Interviewer: A tryptophan sits on a helix at this site, near a tyrosine and a loop bearing a phenylalanine. The target is a TKL protein kinase from Saprolegnia, possibly just one domain.

Target: MKGTLRSALDTDLLDEHKTLQVALDIAHGLAYVHAQSLVHCNLKPGNIFVDHSGRSKLADFGLCCETKDVRKSIGTPQYMAPELTVFESTDEASFPVDVFAFGVLLTELNTGNVPYSEDGYVSQYALWNAVQGGRRPALRDDCPAWYRDLAIACMAAKPNARPAVADIIHTLEHQLL

Starting minibinder: NREDEELEILKFFARMFVEDLQVIKKIGDIELAKEILSQIQGQMTPENFEKFLELVREYLRQQ

The two are predicted to dock like this:
């Protein structure tokens, strides 16, 4: 049965191999979008379709836009990069906003939990304030070091410190082989 | 144009604040709402903050 990654996470946590294949499939989808000089702007499990084999496809390109329009493209608060969480930022909002959201996705794939659900933030602005201060979604205690390092790198506070999608793909392919 | 682009961004921030107010009202924490507004005010020009407040008032009337 085909469904969203959100649904798969809520009902039956994917095994480790299927989880890595999903991450790799999505990284390839982002690479394709970025090669078209577009930013997806709304990467999250609800916008990812997963089949029974654990293969996935990126969906919902309705917010997809050119780099100049990223700040006007409304995303989902839990996946937003720090440079998007304030009205005026010194950092340009561009392709790395999708890499940040991918890093959040990696934590969600690891835990099965909605990002920040255990933190008890009473408001979206409180969440954004914490993210500006360095707060990131949890990873399981038994998370492999390479996976933790990749997720942390993707969620670097400065956009230019985040890996390019090609580097993400290389890392994931190395681990799947 | 730039003014239209800023307005769309202001609408997003105003909508998010109105959503937060629903939660804040349930818990009765008016001081949290004031703190958030002060933070938002510090992120923009006085002109943009006034537009933000107008948008917030408009969205509240629509509820």
């Amino acid at each position: 049965m085909k469904g969203t990654l959100r649904s798969a996470l809520d009902t039956d946590l994917l095994d480790e191999h299927k989880t890595l294949q999903v991450a790799l499939d999505i990284a390839h989808g982002l690479a394709y979008v970025h090669a078209q000089s577009l930013v997806h702007c709304n990467l999250k499990p609800g916008n990812i379709f997963v089949d029974h084999s654990g293969r996935s496809k990126l969906a919902d390109f309705g917010l997809c836009c050119e780099t100049k329009d990223v700040r006007k493209s409304i995303g989902t608060p839990q996946y937003m990069a720090p440079e998007l969480t304030v009205f005026e930022s010194t950092d340009e909002a561009s392709f790395p906003v999708d890499v940040f959201a991918f890093g959040v996705l990696l934590t969600e794939l690891n835990t099965g939990n909605v990002p920040y659900s255990e933190d008890g933030y009473v408001s979206q602005y409180a969440l954004w304030n914490a993210v500006q201060g360095g707060r990131r979604p949890a990873l399981r205690d038994d998370c492999p070091a390479w996976y933790r390092d990749l997720a942390i790198a993707c969620m670097a506070a400065k956009p230019n410190a985040r890996p390019a999608v090609a580097d993400i793909i290389h890392t994931l392919e190395h681990q799947l082989l | 144009n730039r003014e239209d682009e800023e307005l769309e961004i202001l609408k997003f921030f105003a909508r998010m604040f109105v959503e937060d107010l629903q939660v804040i009202k349930k818990i009765g924490d008016i001081e949290l709402a004031k703190e958030i507004l002060s933070q938002i005010q510090g992120q923009m020009t006085p002109e943009n903050f006034e537009k933000f407040l107008e948008l917030v008032r408009e969205y509240l009337r629509q509820q």

How should I read what follows?

Designer: Every structure and outcome is a computed estimate, and none has been measured. Residues named with numbers up to 63 are the binder's, and higher ones are the target's. Each round edits the template, meaning the best design so far.

Interviewer: We begin with Gln39Met, on the binder's second helix. The glutamine grazes the target's Asn129.

Designer: Predicted binding is unchanged, so the template stays. Methionine lies against Tyr125 and Asn129, but Gln43 loses a hydrogen bond, and the gains and losses may cancel.

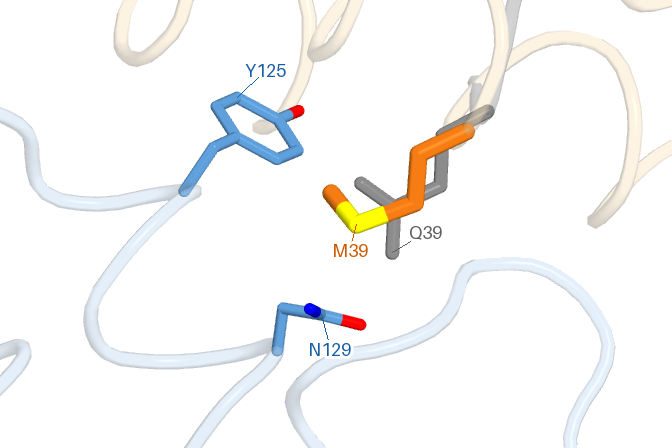
Gln39Met near Tyr125 and Asn129, with the old side chain gray, the new one orange and target residues blue. Only one of the repeated predictions is pictured each time, with dashes for its possible hydrogen bonds; a bond that most other predictions lack is treated as absent in the text.

Interviewer: Glu5Asp, Ile9Phe and Asp20Thr, on the first helix? Glu5 forms a salt bridge with Lys72, Ile9 touches Arg71 and Phe87, and Asp20 hydrogen-bonds to Ser123 and the backbone of Gln124 and Tyr125.

Designer: A large predicted loss, with no reliable placement of the binder. Threonine may be unable to replace a carboxylate that accepts several hydrogen bonds, though the other edits could contribute.

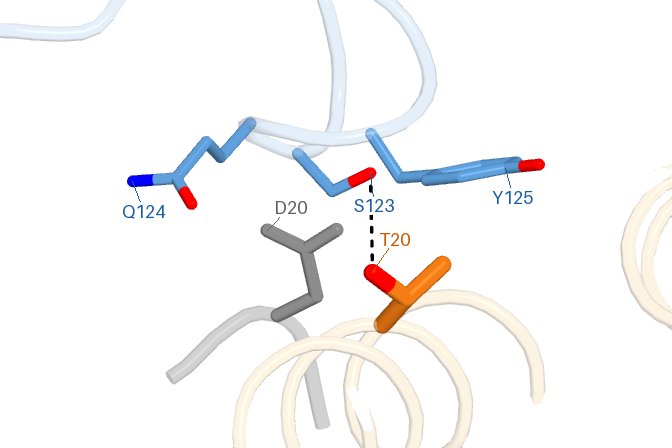
Asp20Thr beside Ser123, Gln124 and Tyr125.

Interviewer: Next are Glu19Asp and Phe52Tyr. Glu19 hydrogen-bonds to Gln124, while Phe52, on the third helix, brushes Tyr125.

Designer: The pair ranks lower, and its pose is uncertain. Aspartate may fall short of Gln124, or the added hydroxyl may disturb the binder's packing.

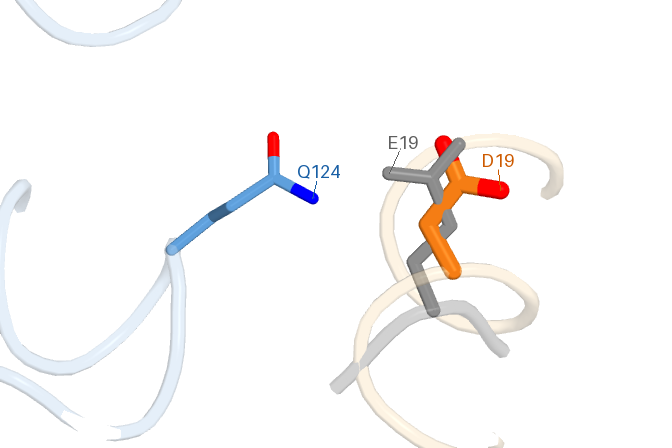
Glu19Asp beside Gln124.

Interviewer: What about Glu19Asp with Phe12Tyr and Leu32Ala? Phe12 rests against Ile74, Met80 and Trp128, and Leu32 just reaches Val122.

Designer: Predicted binding is reduced. Tyrosine keeps those three partners, but Asp19 only skims Gln124 and Ala32 has no lasting contact. Lost reach is plausible, as is a hydroxyl ill suited to a greasy patch.

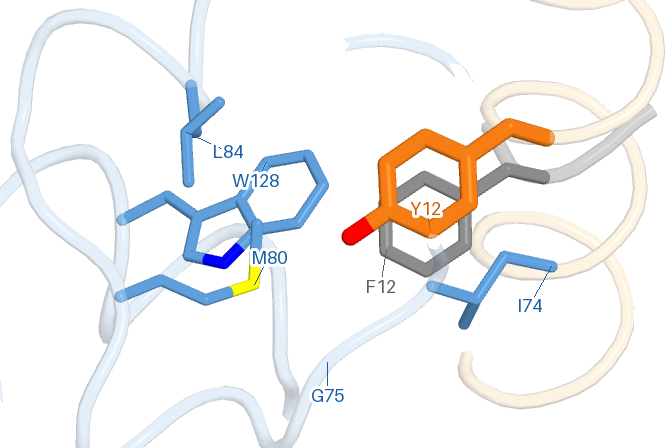
Phe12Tyr among Ile74, Met80, Leu84 and Trp128.

Interviewer: Now Phe13Leu, Met16Lys and Asp20Val. Phe13 touches Thr85, Val86, Phe87, Tyr125 and Trp128, Met16 leans on Trp128, and Asp20 has its hydrogen bonds.

Designer: Together they are predicted to be severely damaging, and no dependable pose emerges. They remove a central ring, put charge into nonpolar packing and drop a hydrogen-bonding group, any of which might matter.

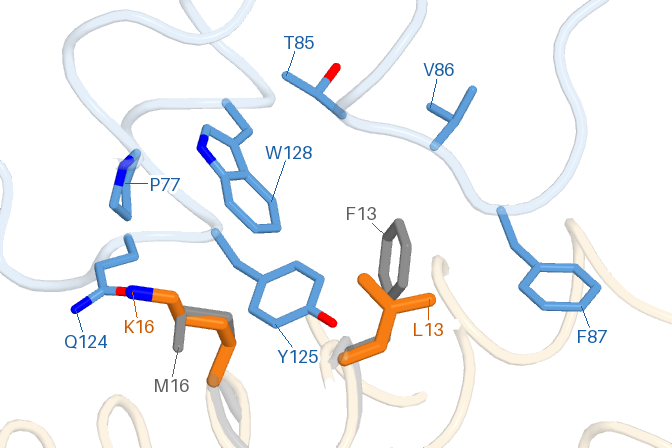
Phe13Leu and Met16Lys, laid onto the earlier pose, near Phe87, Tyr125 and Trp128.

Interviewer: Phe17Ile, Leu32Ala and Gln39Lys? Phe17 meets Tyr125, and the other two lightly touch Val122 and Asn129, respectively.

Designer: This ranks far lower, with no trustworthy complex. Shrinking two hydrophobic side chains could loosen the helices that face Tyr125.

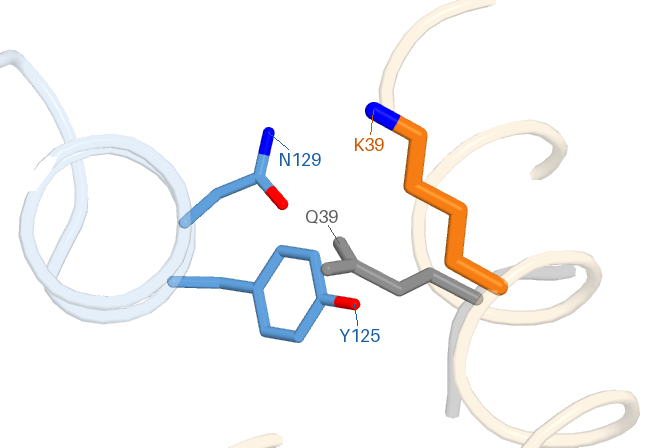
Gln39Lys near Tyr125 and Asn129.

Interviewer: Glu5Met alone replaces the acid paired with Lys72. What happens?

Designer: It is predicted to be tolerated, though it isn't kept. Methionine lies along Arg71 and Lys72, so nonpolar contact with their long stems may make up for the salt bridge.

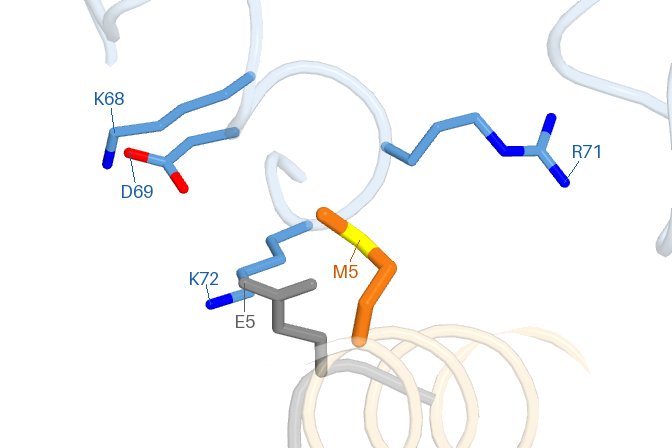
Glu5Met near Arg71 and Lys72.

Interviewer: Then come Glu19Lys, Ile27Leu and Ile40Arg. The old residues contact Gln124, Val122 and Tyr125, in that order.

Designer: Predicted binding is sharply reduced, and the binder's position is unresolved. Arginine may fit badly where a compact hydrophobe meets Tyr125, but the charge reversal at 19 is also suspect.

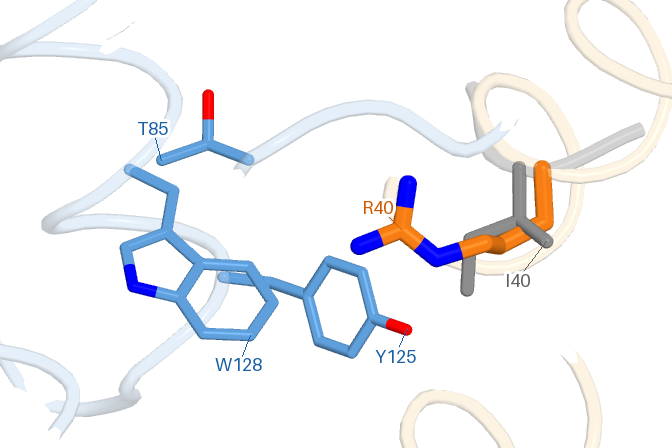
Ile40Arg, laid onto the earlier pose, near Thr85, Tyr125 and Trp128.

Interviewer: And Glu5Asp by itself, shortening the partner of Lys72?

Designer: It is predicted to be advantageous and enters the template. Aspartate keeps the same contact and salt bridge, so the contacts don't explain the gain. It does suggest that the second round's loss involved Ile9Phe or Asp20Thr.

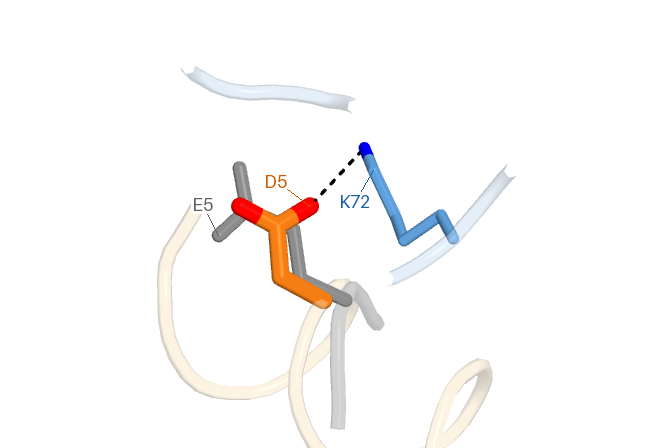
Glu5Asp beside Lys72.

Interviewer: Asp5Ser and Phe17Asn change that Lys72 partner and a ring touching Tyr125. How do they fare?

Designer: They are predicted to weaken binding greatly, leaving no credible pose. Since methionine at 5 manages without a charge, I suspect the loss of hydrophobic bulk at 17 more.

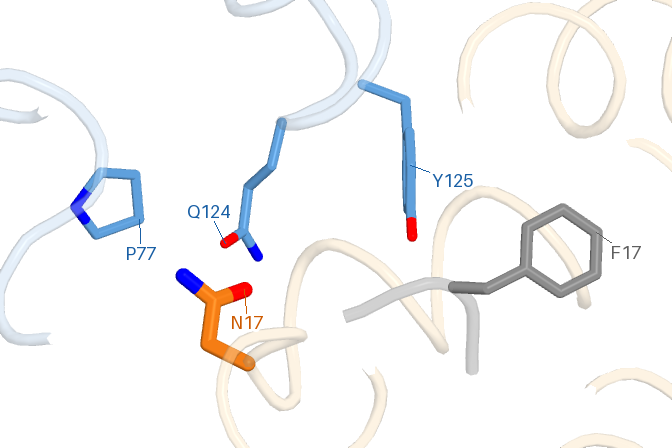
Phe17Asn, laid onto the earlier pose, near Pro77, Gln124 and Tyr125.

Interviewer: Glu8Pro and Gln43Lys? Glu8 sits against Lys72, and Gln43, on the second helix, against Val86.

Designer: A predicted gain, and both carry forward. Pro8 touches Lys72 and Ile74, Lys43 reaches Trp128, and Ile9 and Phe12 pick up Thr85, although Asp5 loses its salt bridge. Lysine's long chain and positive charge can suit an aromatic face, but neither edit is isolated.

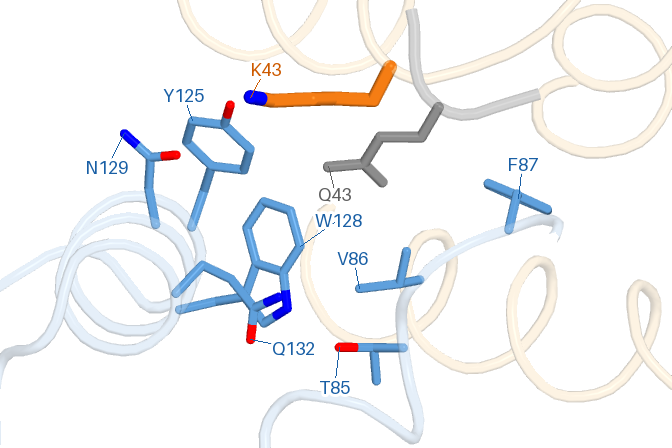
Gln43Lys near Val86, Tyr125 and Trp128.

Interviewer: Now Pro8Gly and Ile9Leu. The proline has those Lys72 and Ile74 contacts, and Ile9 lies against Thr85 and Phe87.

Designer: The variant ranks lower. Leucine adds Val86, but glycine retains only a faint touch on Ile74. Glycine offers little surface and tends to loosen helices, which may outweigh the added contact.

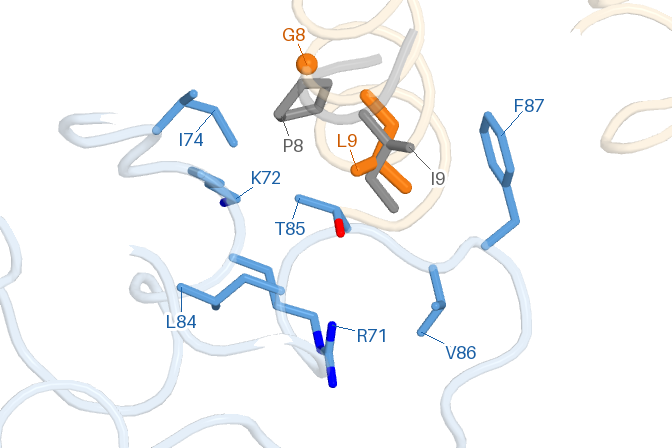
Ile9Leu and Pro8Gly near Lys72, Ile74, Thr85, Val86 and Phe87.

Interviewer: Take Pro8Tyr, Phe12Trp and Val23Gly. Pro8 is as before, Phe12 now contacts Pro77, Met80, Thr85 and Trp128, and Val23 touches Tyr121.

Designer: Predicted binding is unchanged, and the template stands. Tyr8 meets Arg71, Ser73, Ile74 and Leu84, Trp12 adds Ile74, and Gly23 loses contact. Larger rings seem to fit, with the glycine possibly offsetting any benefit.

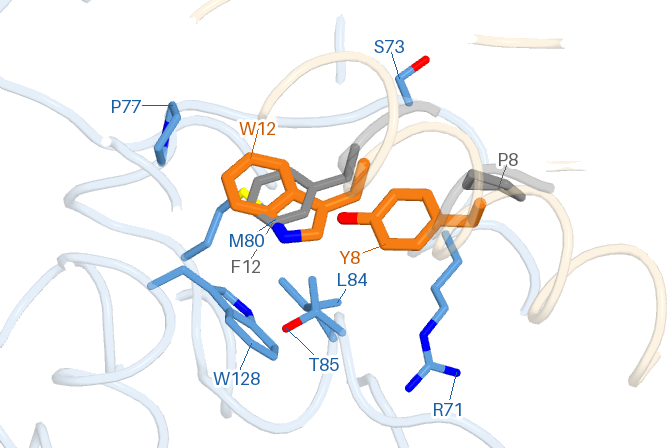
Phe12Trp and Pro8Tyr near Arg71, Met80, Leu84 and Trp128.

Interviewer: Asn1Gln, at the binder's tip, where asparagine has no consistent partner?

Designer: It is predicted to be tolerated and isn't adopted. Glutamine brushes Glu88 and Ser89, probably too lightly to matter.

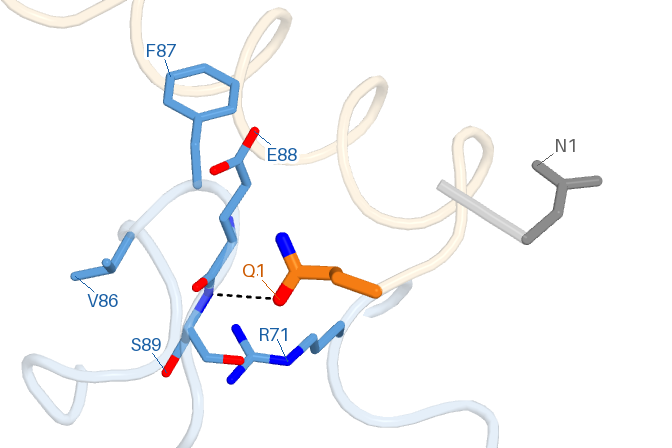
Asn1Gln near Glu88 and Ser89, with the old binder laid onto the new pose.

Interviewer: What of Phe12Met and Glu19Arg? Phe12 occupies the patch by Met80 and Trp128, and Glu19 now only grazes Gln124.

Designer: The predicted loss is large, and the pose is unreliable. Flexible methionine may fill the patch less well than a flat ring, though the charge reversal could also be responsible.

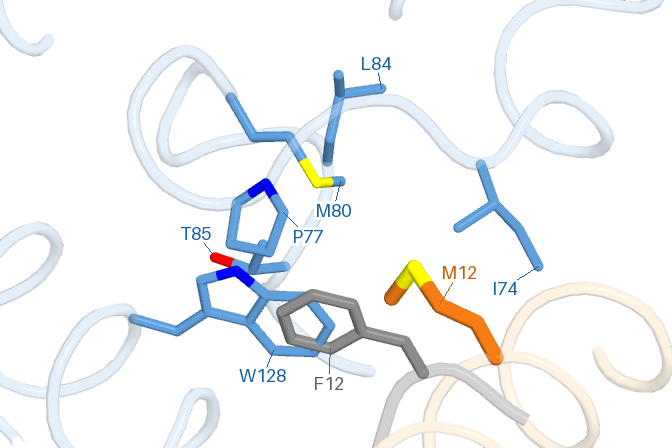
Phe12Met among Ile74, Met80, Thr85 and Trp128.

Interviewer: Next, Pro8Glu, Glu31Ser and Gly42Ser. Pro8 touches Lys72 and Ile74, while the other two, on the second helix, make no regular target contact.

Designer: Predicted binding is improved, and all three join the template. The restored Glu8 lies against Arg71 and Lys72, Lys43 adds Tyr125, and neither serine engages the target. An acid suits those basic neighbors, and replacing proline and glycine may steady the helices, but the credit can't be divided.

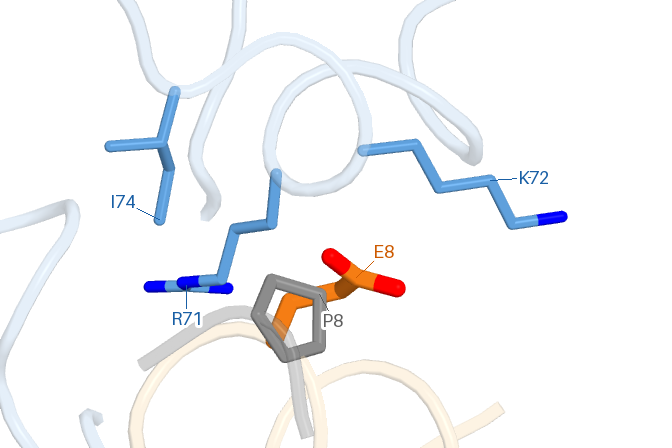
Pro8Glu near Arg71, Lys72 and Ile74.

Interviewer: Phe12Ala, Met16Phe and Glu19Asp? Phe12 contacts Ile74, Met80, Thr85 and Trp128. Met16 spans Gln124, Tyr125 and Trp128, and Glu19 rests on Gln124.

Designer: These are predicted to weaken binding substantially. The binder shifts, Ala12 keeps only Ile74, and Asp19 loses Gln124. Phe16 adds Ile74, but a ring there apparently cannot make up for those losses.

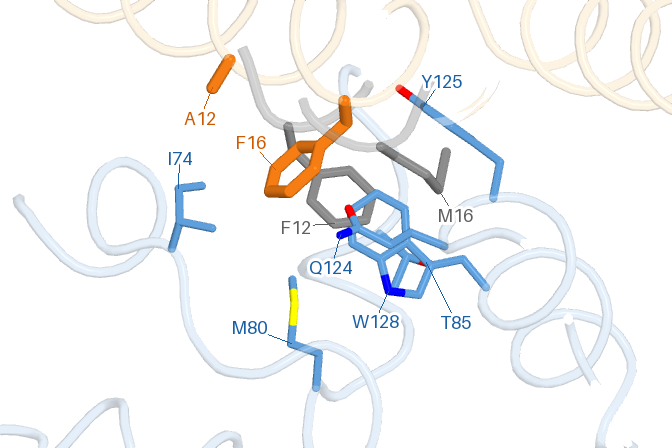
Met16Phe and Phe12Ala near Ile74, Met80, Tyr125 and Trp128.

Interviewer: And Thr45Ser, in a binder loop with no stable target contact?

Designer: Predicted binding is unchanged, so threonine stays. Serine doesn't engage the target either, which probably explains it.

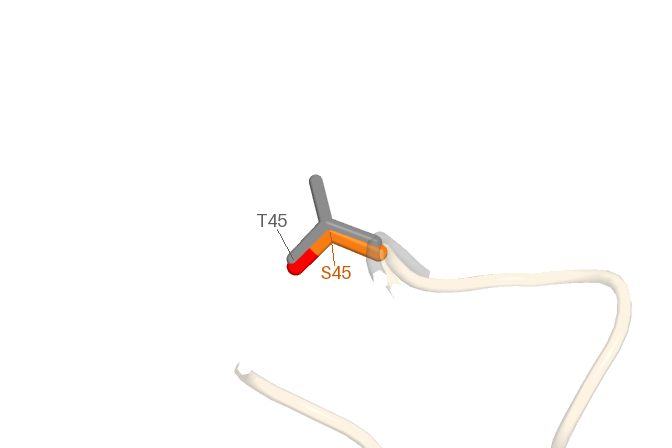
Thr45Ser, with no target residue close enough to be drawn.

Interviewer: Which design is best overall?

Designer: The template carrying Glu5Asp, Glu31Ser, Gly42Ser and Gln43Lys. It ranks far higher than the start, with a confidently predicted interface.

Final design: NREDDELEILKFFARMFVEDLQVIKKIGDISLAKEILSQIQSKMTPENFEKFLELVREYLRQQ

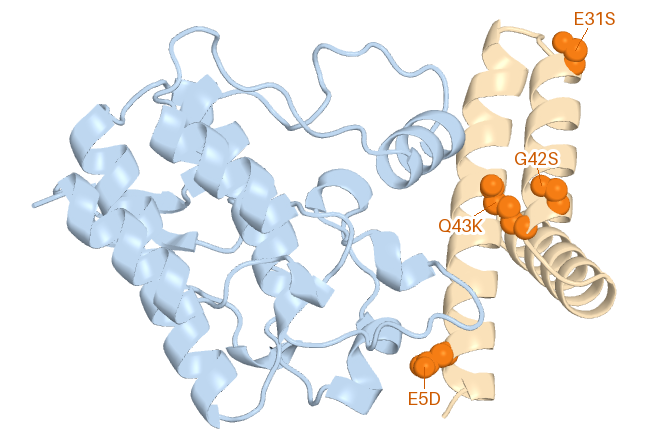
The final complex, with the target pale blue, the binder pale orange and side chains differing from the start as orange spheres.

Interviewer: So what does this target want?

Designer: The predictions favor hydrophobic cover for its three aromatic residues. Phe12, Phe13 and Met16 gather around Trp128, with a large ring favored at 12. Ile9, Leu10, Phe13 and Met44 cover Phe87, while Ile36 and Ile40 meet Tyr125. Lysine at 43 reaches both Tyr125 and Trp128.

Around that core, they favor Asp20 bonding to the backbone of Gln124 and Tyr125, glutamate at 19 to reach Gln124, and acids at 5 and 8 beside Arg71 and Lys72. Asp5, which ends up paired with Arg71, is the only edit that gains on its own.

They disfavor shrinking Phe12, Phe13 or Phe17, putting charge at 16 or 40, replacing Asp20, shortening Glu19 or reversing its charge, and glycine at 8. Those warnings all come from combined edits, so each remains an inference.